# Substitutions in a minibinder against a bacterial nucleotidyl transferase domain

The binding site on this bacterial polymerase nucleotidyl transferase domain-containing protein posed a problem of mixed chemistry. Exposed hydrophobic side chains on its helices lay close to strands and loops bearing both acidic and basic residues. A binder had to cover nonpolar surface without stripping water from charges that it could not pair.

Target sequence: MSKQKILEQLKKYKEQNSFKYGINALGIFGSVARGQEKPDSDIDIFVKTETPNPFLAVHIKEDLEKLFLTHVDIVRIRENMSTYLKNRIDQEGIYVR

Starting minibinder, 69 residues: MPTPVDRRVERLIAEARRLLEQGGSRIRKPFEELRAYVEDIVRRYERATDEARKEFVALVLEDIVAALQ

All structures and outcomes here were computed predictions of interface quality, and none was tested by experiment. A script chose the substitutions, and each variant was built on the running best and compared with it.

## L34V + L59D

In the starting design, L34 on the binder's second helix rested against target P54 and F55. L59, on the third helix, lay against target V75, R78 and M81 and made a backbone hydrogen bond to R78. With valine at 34 and aspartate at 59, the modelled interface improved.

V34 kept the contact with target F55 but no longer reached P54. D59 retained the backbone hydrogen bond, added a salt bridge to target R78 and a hydrogen bond to the backbone of S82, and sat against M81, S82 and L85. Nearby, binder D63 settled against target R78, while binder F56 drew away from V75. Pairing the arginine with a carboxylate was a plausible source of the gain, although neither substitution was tested alone. Both were carried forward.

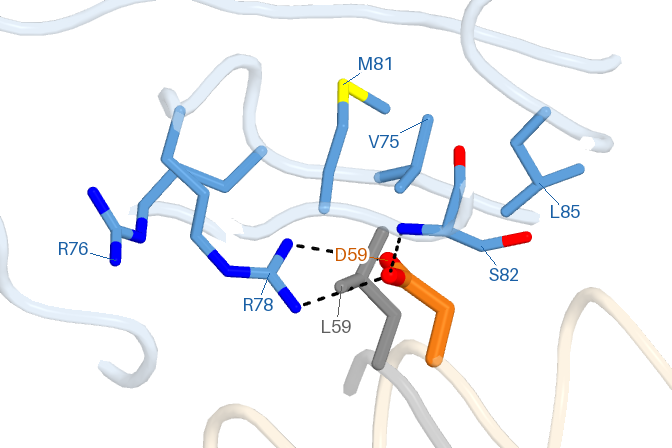
L59D, with the old side chain in gray, the new one in orange, and target V75, R76, R78, M81, S82 and L85 in blue. Each close-up shows one of several predicted models, with close polar atoms joined by dashes; the discussion ignores those that don't recur across predictions.

## D63V

Binder D63, a helical turn beyond position 59, formed salt bridges with target R76 and R78 and also touched P54. Replacing it with valine made the design far less likely to bind, by the model.

The binder could no longer be placed reliably on the target, so there were no new contacts to interpret. Valine has no side-chain charge or hydrogen-bonding group, and it probably left the arginines without an important partner. The running best kept D63.

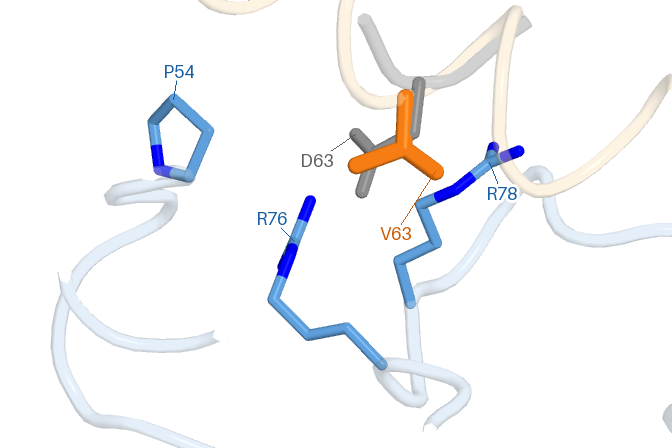
D63V beside target P54, R76 and R78.

## D63Y

This variant put tyrosine in place of the same binder aspartate, the partner of target R76 and R78. Predicted binding was much weaker.

No dependable arrangement of the complex emerged. An aromatic ring can stack against arginine and a hydroxyl can accept a hydrogen bond, but these apparently did not make up for a compact, negatively charged group. The substitution was dropped.

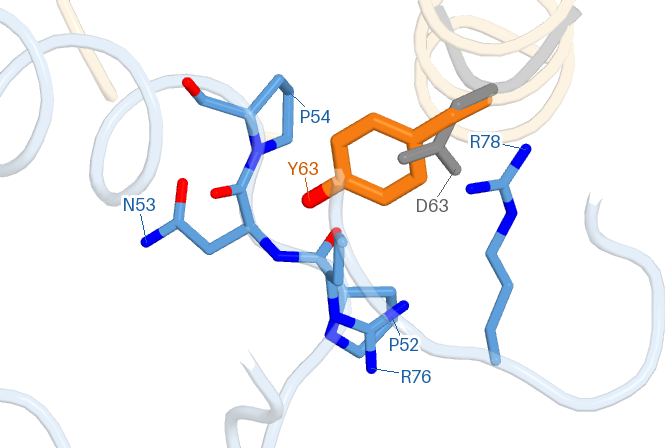
D63Y with target P52, N53, P54, R76 and R78.

## E55K + D63G

E55, on the binder's third helix, leaned against target Y84 and became lysine. D63, paired with target R76 and R78, became glycine. The modelled interface deteriorated sharply.

The binder's position was too uncertain for contacts to be assigned. Glycine removed the carboxylate and may also have loosened the helix. Since substitutions at 63 had already been damaging by themselves, the result said little about the charge reversal at 55. Neither change was kept.

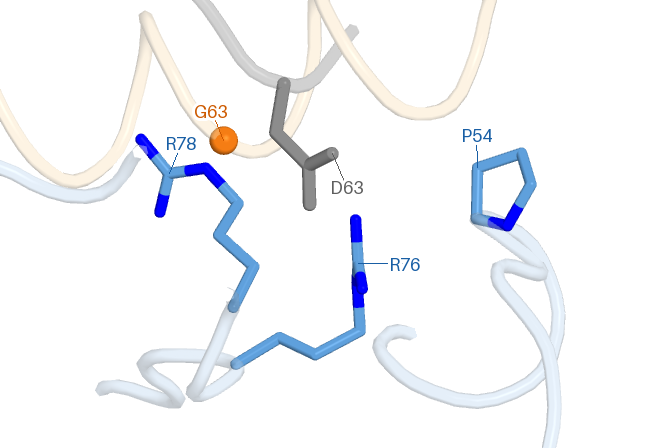
D63G opposite target P54, R76 and R78.

## F56I + D59S

Isoleucine replaced binder F56, which lay across the target strand at D73 and I74. Serine replaced binder D59, which held a salt bridge to target R78 and touched M81, S82 and L85. Together they were expected to leave affinity about the same.

I56 contacted target F29, D73 and V75. S59 hydrogen-bonded to R78 and kept the backbone bond, but lost the salt bridge and the other neighbours. Elsewhere, binder E62 formed its own salt bridge with target R78, binder R44 hydrogen-bonded to target H71, and binder E55 reached target L85. The gains and losses seemed to cancel, and the running best was unchanged.

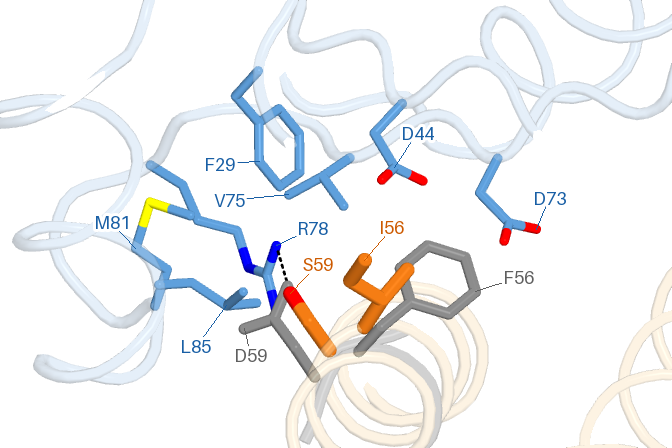
F56I + D59S among target F29, D44, D73, V75, R78, M81 and L85.

## D59S

Here the binder aspartate that engaged target R78 and S82 became serine, with F56 left in place. This variant was predicted to bind more weakly.

S59 again offered R78 only hydrogen bonds. Binder F56 and V60 both gained contact with target V75, which apparently did not repay the lost salt bridge and the lost contacts around S82. Comparison with the previous variant suggested that F56I had offset the cost of the serine. D59 was retained.

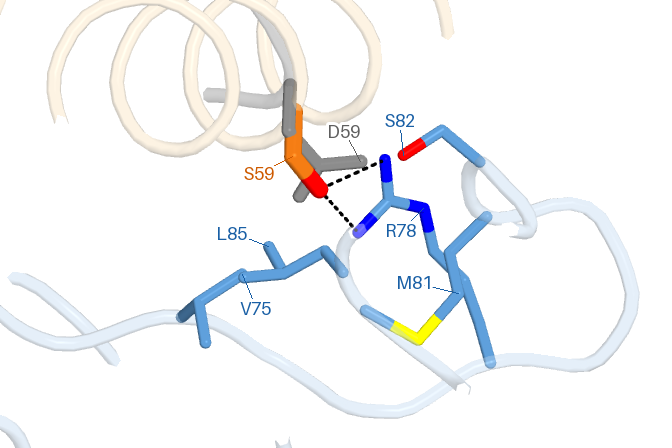
D59S near target V75, R78, M81, S82 and L85.

## A52N + D63W

Binder A52, early in the third helix and in contact with target Y84, became asparagine. D63, next to target P54, R76 and R78, became tryptophan. The pair was expected to reduce affinity greatly.

The model found no trustworthy way to seat this binder. Putting a bulky, neutral indole where a carboxylate had met the arginines could have been enough to explain that, so the effect of N52 remained unknown. The variant was set aside.

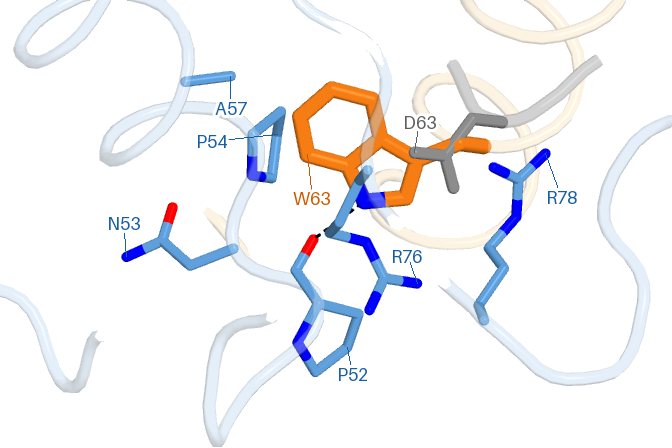
D63W with target P52, N53, P54, A57, R76 and R78.

## K29L + R53S

K29, in the loop before the binder's second helix, had no consistent contact with the target and became leucine. R53, on the third helix, formed salt bridges with target D44 and D73 and became serine. By the model, binding became much less likely.

L29 found target F55, but S53 made no lasting contact. Serine is short and uncharged, and losing the link to the acidic patch probably outweighed anything the leucine added, though the two effects were not separated. Both substitutions were discarded.

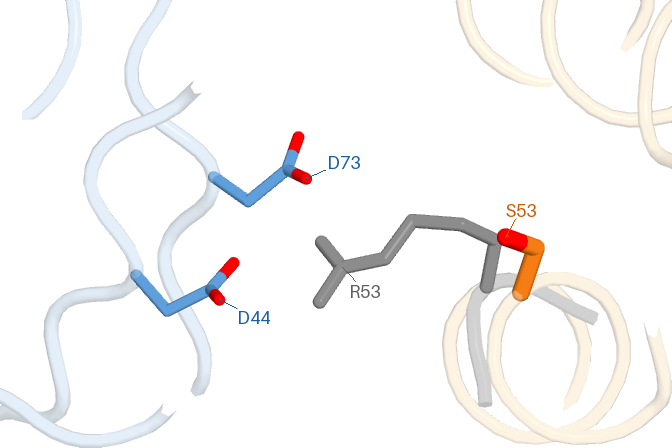
R53S facing target D44 and D73.

## K29E

The binder's loop lysine, still without a regular partner on the target, was changed to glutamate. This substitution was expected to enhance affinity.

E29 lay against target F55 and hydrogen-bonded to H59. Glutamate seemed to suit this edge of the site because its methylene groups could meet the ring while its carboxylate reached a polar neighbour. K29E joined L34V + L59D in the running best.

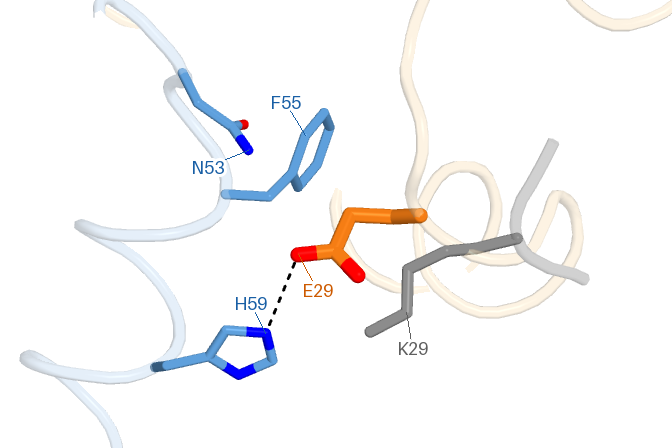
K29E beside target N53, F55 and H59.

## E55F + D63N

Phenylalanine took the place of binder E55, next to target Y84, and asparagine took the place of D63, the partner of target R76 and R78. The result was a large deterioration in the modelled interface.

F55 of the binder still touched Y84, and N63 hydrogen-bonded to both arginines, but the salt bridges at that position were gone. Binder Y37 shifted from target F55 to K61, binder I64 also lost target F55, and binder F56 lost I74. Asparagine has nearly the shape of aspartate, which pointed to charge as the important property at 63, although the change at 55 may have contributed. The running best stood.

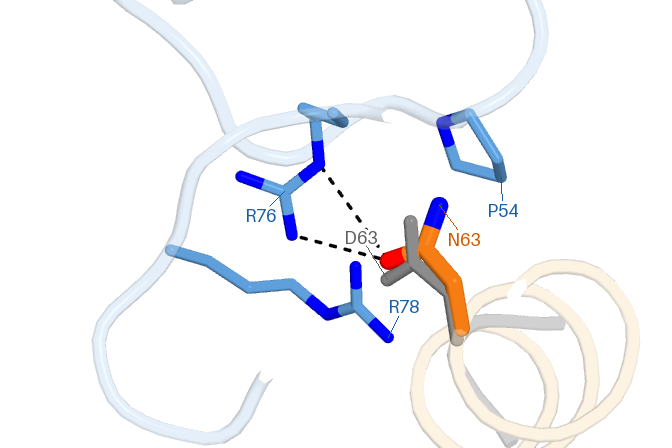
D63N with target P54, R76 and R78.

## E55V + D63N

Asparagine again replaced the binder aspartate that bridged target R76 and R78, this time with valine replacing E55 against target Y84. The design was predicted to bind far more weakly.

It yielded no credible bound geometry. Valine favours helices less than glutamate does and may have added to the damage, but the feature shared with every other variant at 63 was the missing negative charge. Neither substitution was adopted.

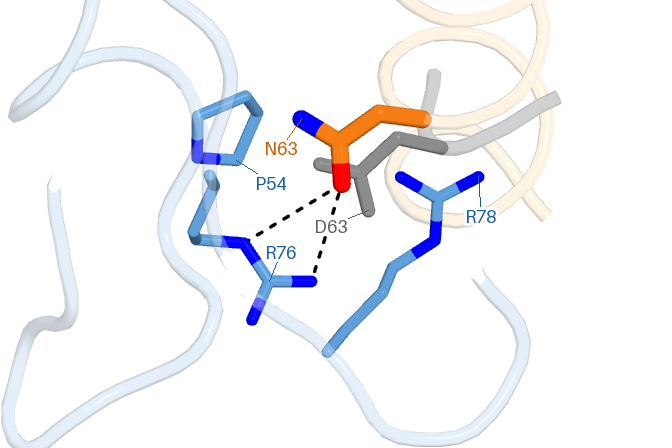
D63N in this variant, shown against target P54, R76 and R78.

## E33V + A67F

E33, on the binder's second helix, only grazed target H59 and became valine. A67, near the end of the third helix, touched target P54 and became phenylalanine. The model predicted tighter binding.

V33 made just a glancing contact with target V58, whereas F67 spread across target P52, N53, P54 and F55. Binder I64 also reached P54, and binder E29 moved its hydrogen bond from target H59 to N53. The ring's coverage of surface beyond alanine's reach was the likelier explanation, but a contribution from V33 could not be excluded. Both substitutions entered the running best.

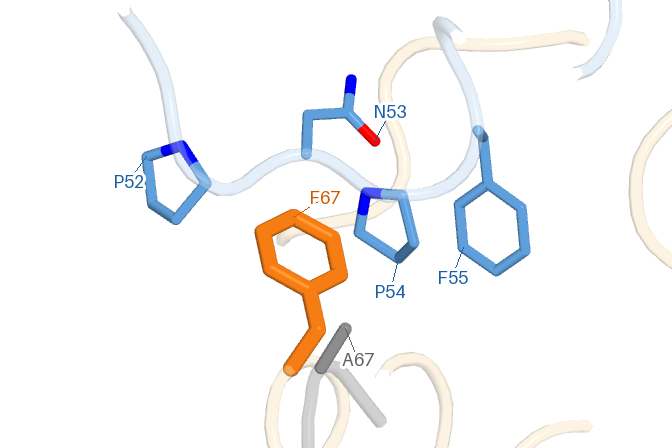
A67F alongside target P52, N53, P54 and F55.

## I27A + V60I

Binder I27, in the loop, brushed target F55 and was shortened to alanine. V60, on the third helix, had marginal contact with target I74 and was lengthened to isoleucine. Expected affinity fell steeply.

A27 had no persistent contact, while I60 rested on target V75. Binder F56 gained target F29 and V75, and binder E29 lost its hydrogen bond to N53. These changes did not readily explain so large a drop. I27 may have supported the loop, or I60 may have crowded the interface. The pair was not kept.

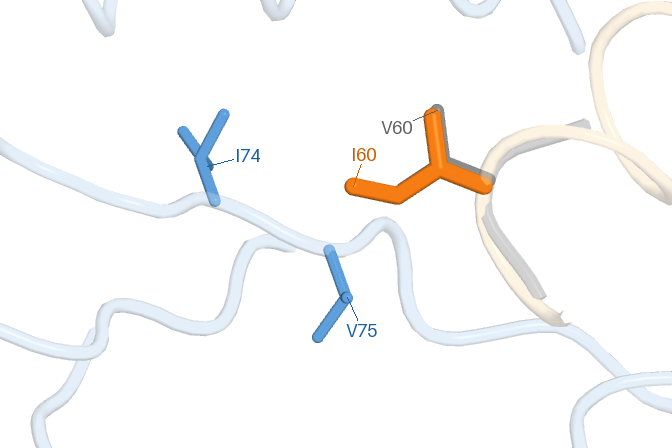
V60I next to target I74 and V75.

## P30I + Y37E

The binder's loop residue P30, which by this stage had no stable target contact, became isoleucine. Y37, on the second helix, lay against target F55 and V58 and became glutamate. This variant was much less likely to bind, according to the model.

Its placement on the target could not be resolved. Removing proline may have freed the loop, and glutamate put a charge where a ring had covered hydrophobic surface. Either could have mattered, and the running best kept P30 and Y37.

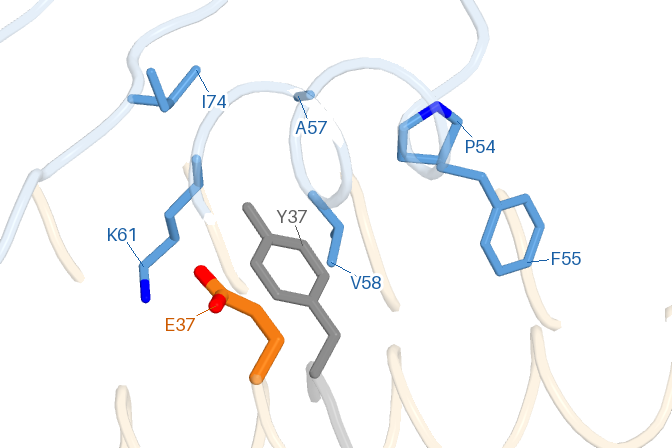
Y37E with target P54, F55, A57, V58, K61 and I74.

## F56Y + L68P

Binder F56, over target D73 and I74, gained a hydroxyl by becoming tyrosine. L68, which touched target F55 from the end of the third helix, became proline. The modelled interface deteriorated severely.

Y56 kept the old contacts, added target V75 and hydrogen-bonded to the backbone of I74, while binder E55 gained a hydrogen bond to S82. However, P68 lost hold of the target, and binder I64 no longer met P54. Proline lacks the backbone NH that helices use, so a disturbed helix end was a reasonable suspect, though burying the new hydroxyl could also have carried a cost. Both changes were left behind.

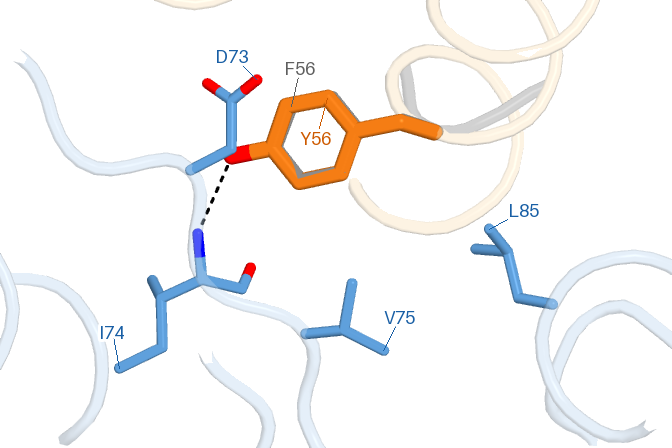
F56Y among target D73, I74, V75 and L85.

## Y37E

Glutamate replaced the binder tyrosine that covered target F55 and V58, now with P30 intact. On its own, it was expected to reduce affinity by a wide margin.

E37 still touched both residues and even formed a salt bridge with target K61, while binder F67 lost target P52. The new ion pair evidently did not compensate, perhaps because a carboxylate made a poor cover for a hydrophobic patch. Y37 stayed.

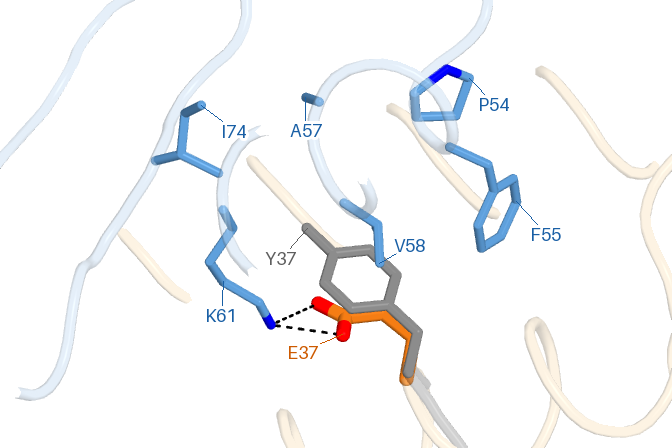
Y37E near target F55, V58 and K61, with P54, A57 and I74 also drawn.

## A52L

Binder A52, whose methyl group met target Y84, was enlarged to leucine. Binding was predicted to weaken.

L52 touched target Y84 and R88, binder E51 also reached Y84, and binder E55 hydrogen-bonded to S82. The contacts offered no explanation for the decline, since they had only been added to. The running best retained alanine.

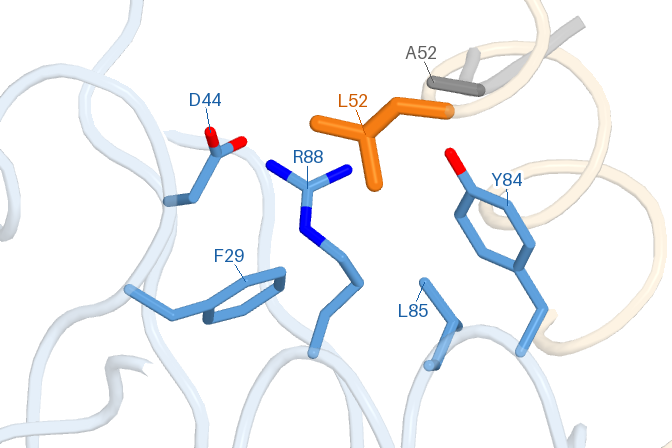
A52L with target F29, D44, Y84, L85 and R88.

## Y37F

This substitution removed only the hydroxyl from binder Y37, the ring against target F55 and V58. It left the design less likely to bind, by the model.

F37 touched the same residues, so no lost contact accounted for the result. The hydroxyl may have suited a partly exposed position near target K61. The penalty was smaller than with glutamate, consistent with the ring doing much of the work. The substitution was not taken forward.

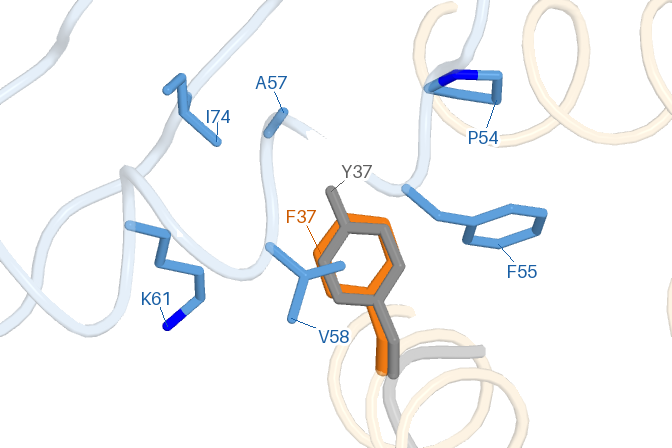
Y37F against target P54, F55, A57, V58, K61 and I74.

## A52M + D59V

Methionine replaced binder A52 beside target Y84. Valine replaced binder D59, which paired with target R78, hydrogen-bonded to the S82 backbone and touched L85. Predicted affinity was essentially unchanged.

M52 stayed against Y84. V59 gave up the salt bridge and the bond to S82, but kept the backbone hydrogen bond to R78 and nestled among target V75, M81 and L85. Binder E55 took up a hydrogen bond to S82, binder F56 reached V75, and binder R44 lay against D73. Hydrophobic contact at 59 may have stood in for the polar interactions, although the role of M52 was not isolated. The running best remained as it was.

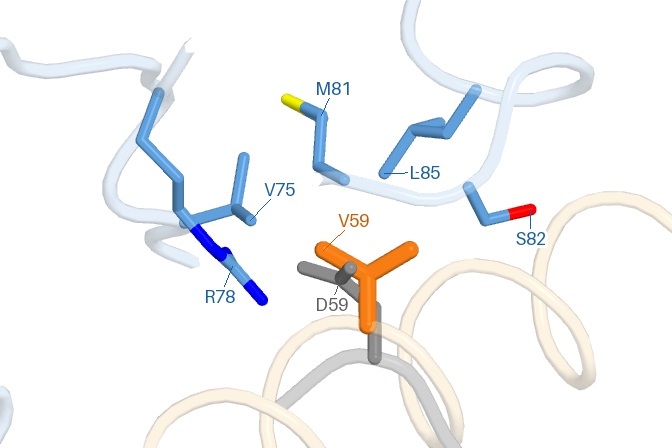
D59V surrounded by target V75, R78, M81, S82 and L85.

## The resulting design and what the target wanted

The best design overall carried K29E + E33V + L34V + L59D + A67F. Its interface was modelled with confidence, and it was predicted to be far more likely to bind than the starting design.

Final sequence: MPTPVDRRVERLIAEARRLLEQGGSRIREPFEVVRAYVEDIVRRYERATDEARKEFVADVLEDIVAFLQ

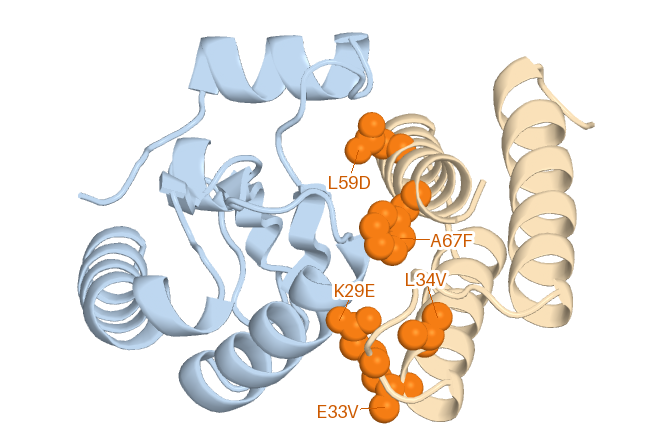
The whole final complex, with the target in pale blue, the binder in pale orange, and side chains that differ from the start as orange spheres.

The predictions most consistently favored aspartate at binder position 63, opposite target R76 and R78. Every variant that removed it fared far worse, including those with the similarly shaped asparagine. Opposite the acidic patch of target D42, D44 and D73, the best design kept binder R44 and R53, although R44 was never varied and R53 was changed only within a pair.

Around target P54, F55 and V58, the predictions favored broad hydrophobic and aromatic cover, supplied by binder V34, Y37, I64, F67 and L68. Tyrosine was preferred to phenylalanine at 37, and glutamate was preferred to lysine at the polar rim, position 29. There was more latitude at binder 56 and 59. Aspartate served at 59, but valine matched it when accompanied by M52, and serine did so when accompanied by I56.

The changes to avoid, by these predictions, were loss of the charge at binder 63, glutamate at 37, leucine at 52 and serine alone at 59. With less certainty, because each came in a pair, the predictions also disfavored R53S, proline at 68, and the combination I27A + V60I. Extra contacts alone did not reliably help: the modelled interface was best when its existing charge pairs stayed intact and its exposed hydrophobic patch was well covered.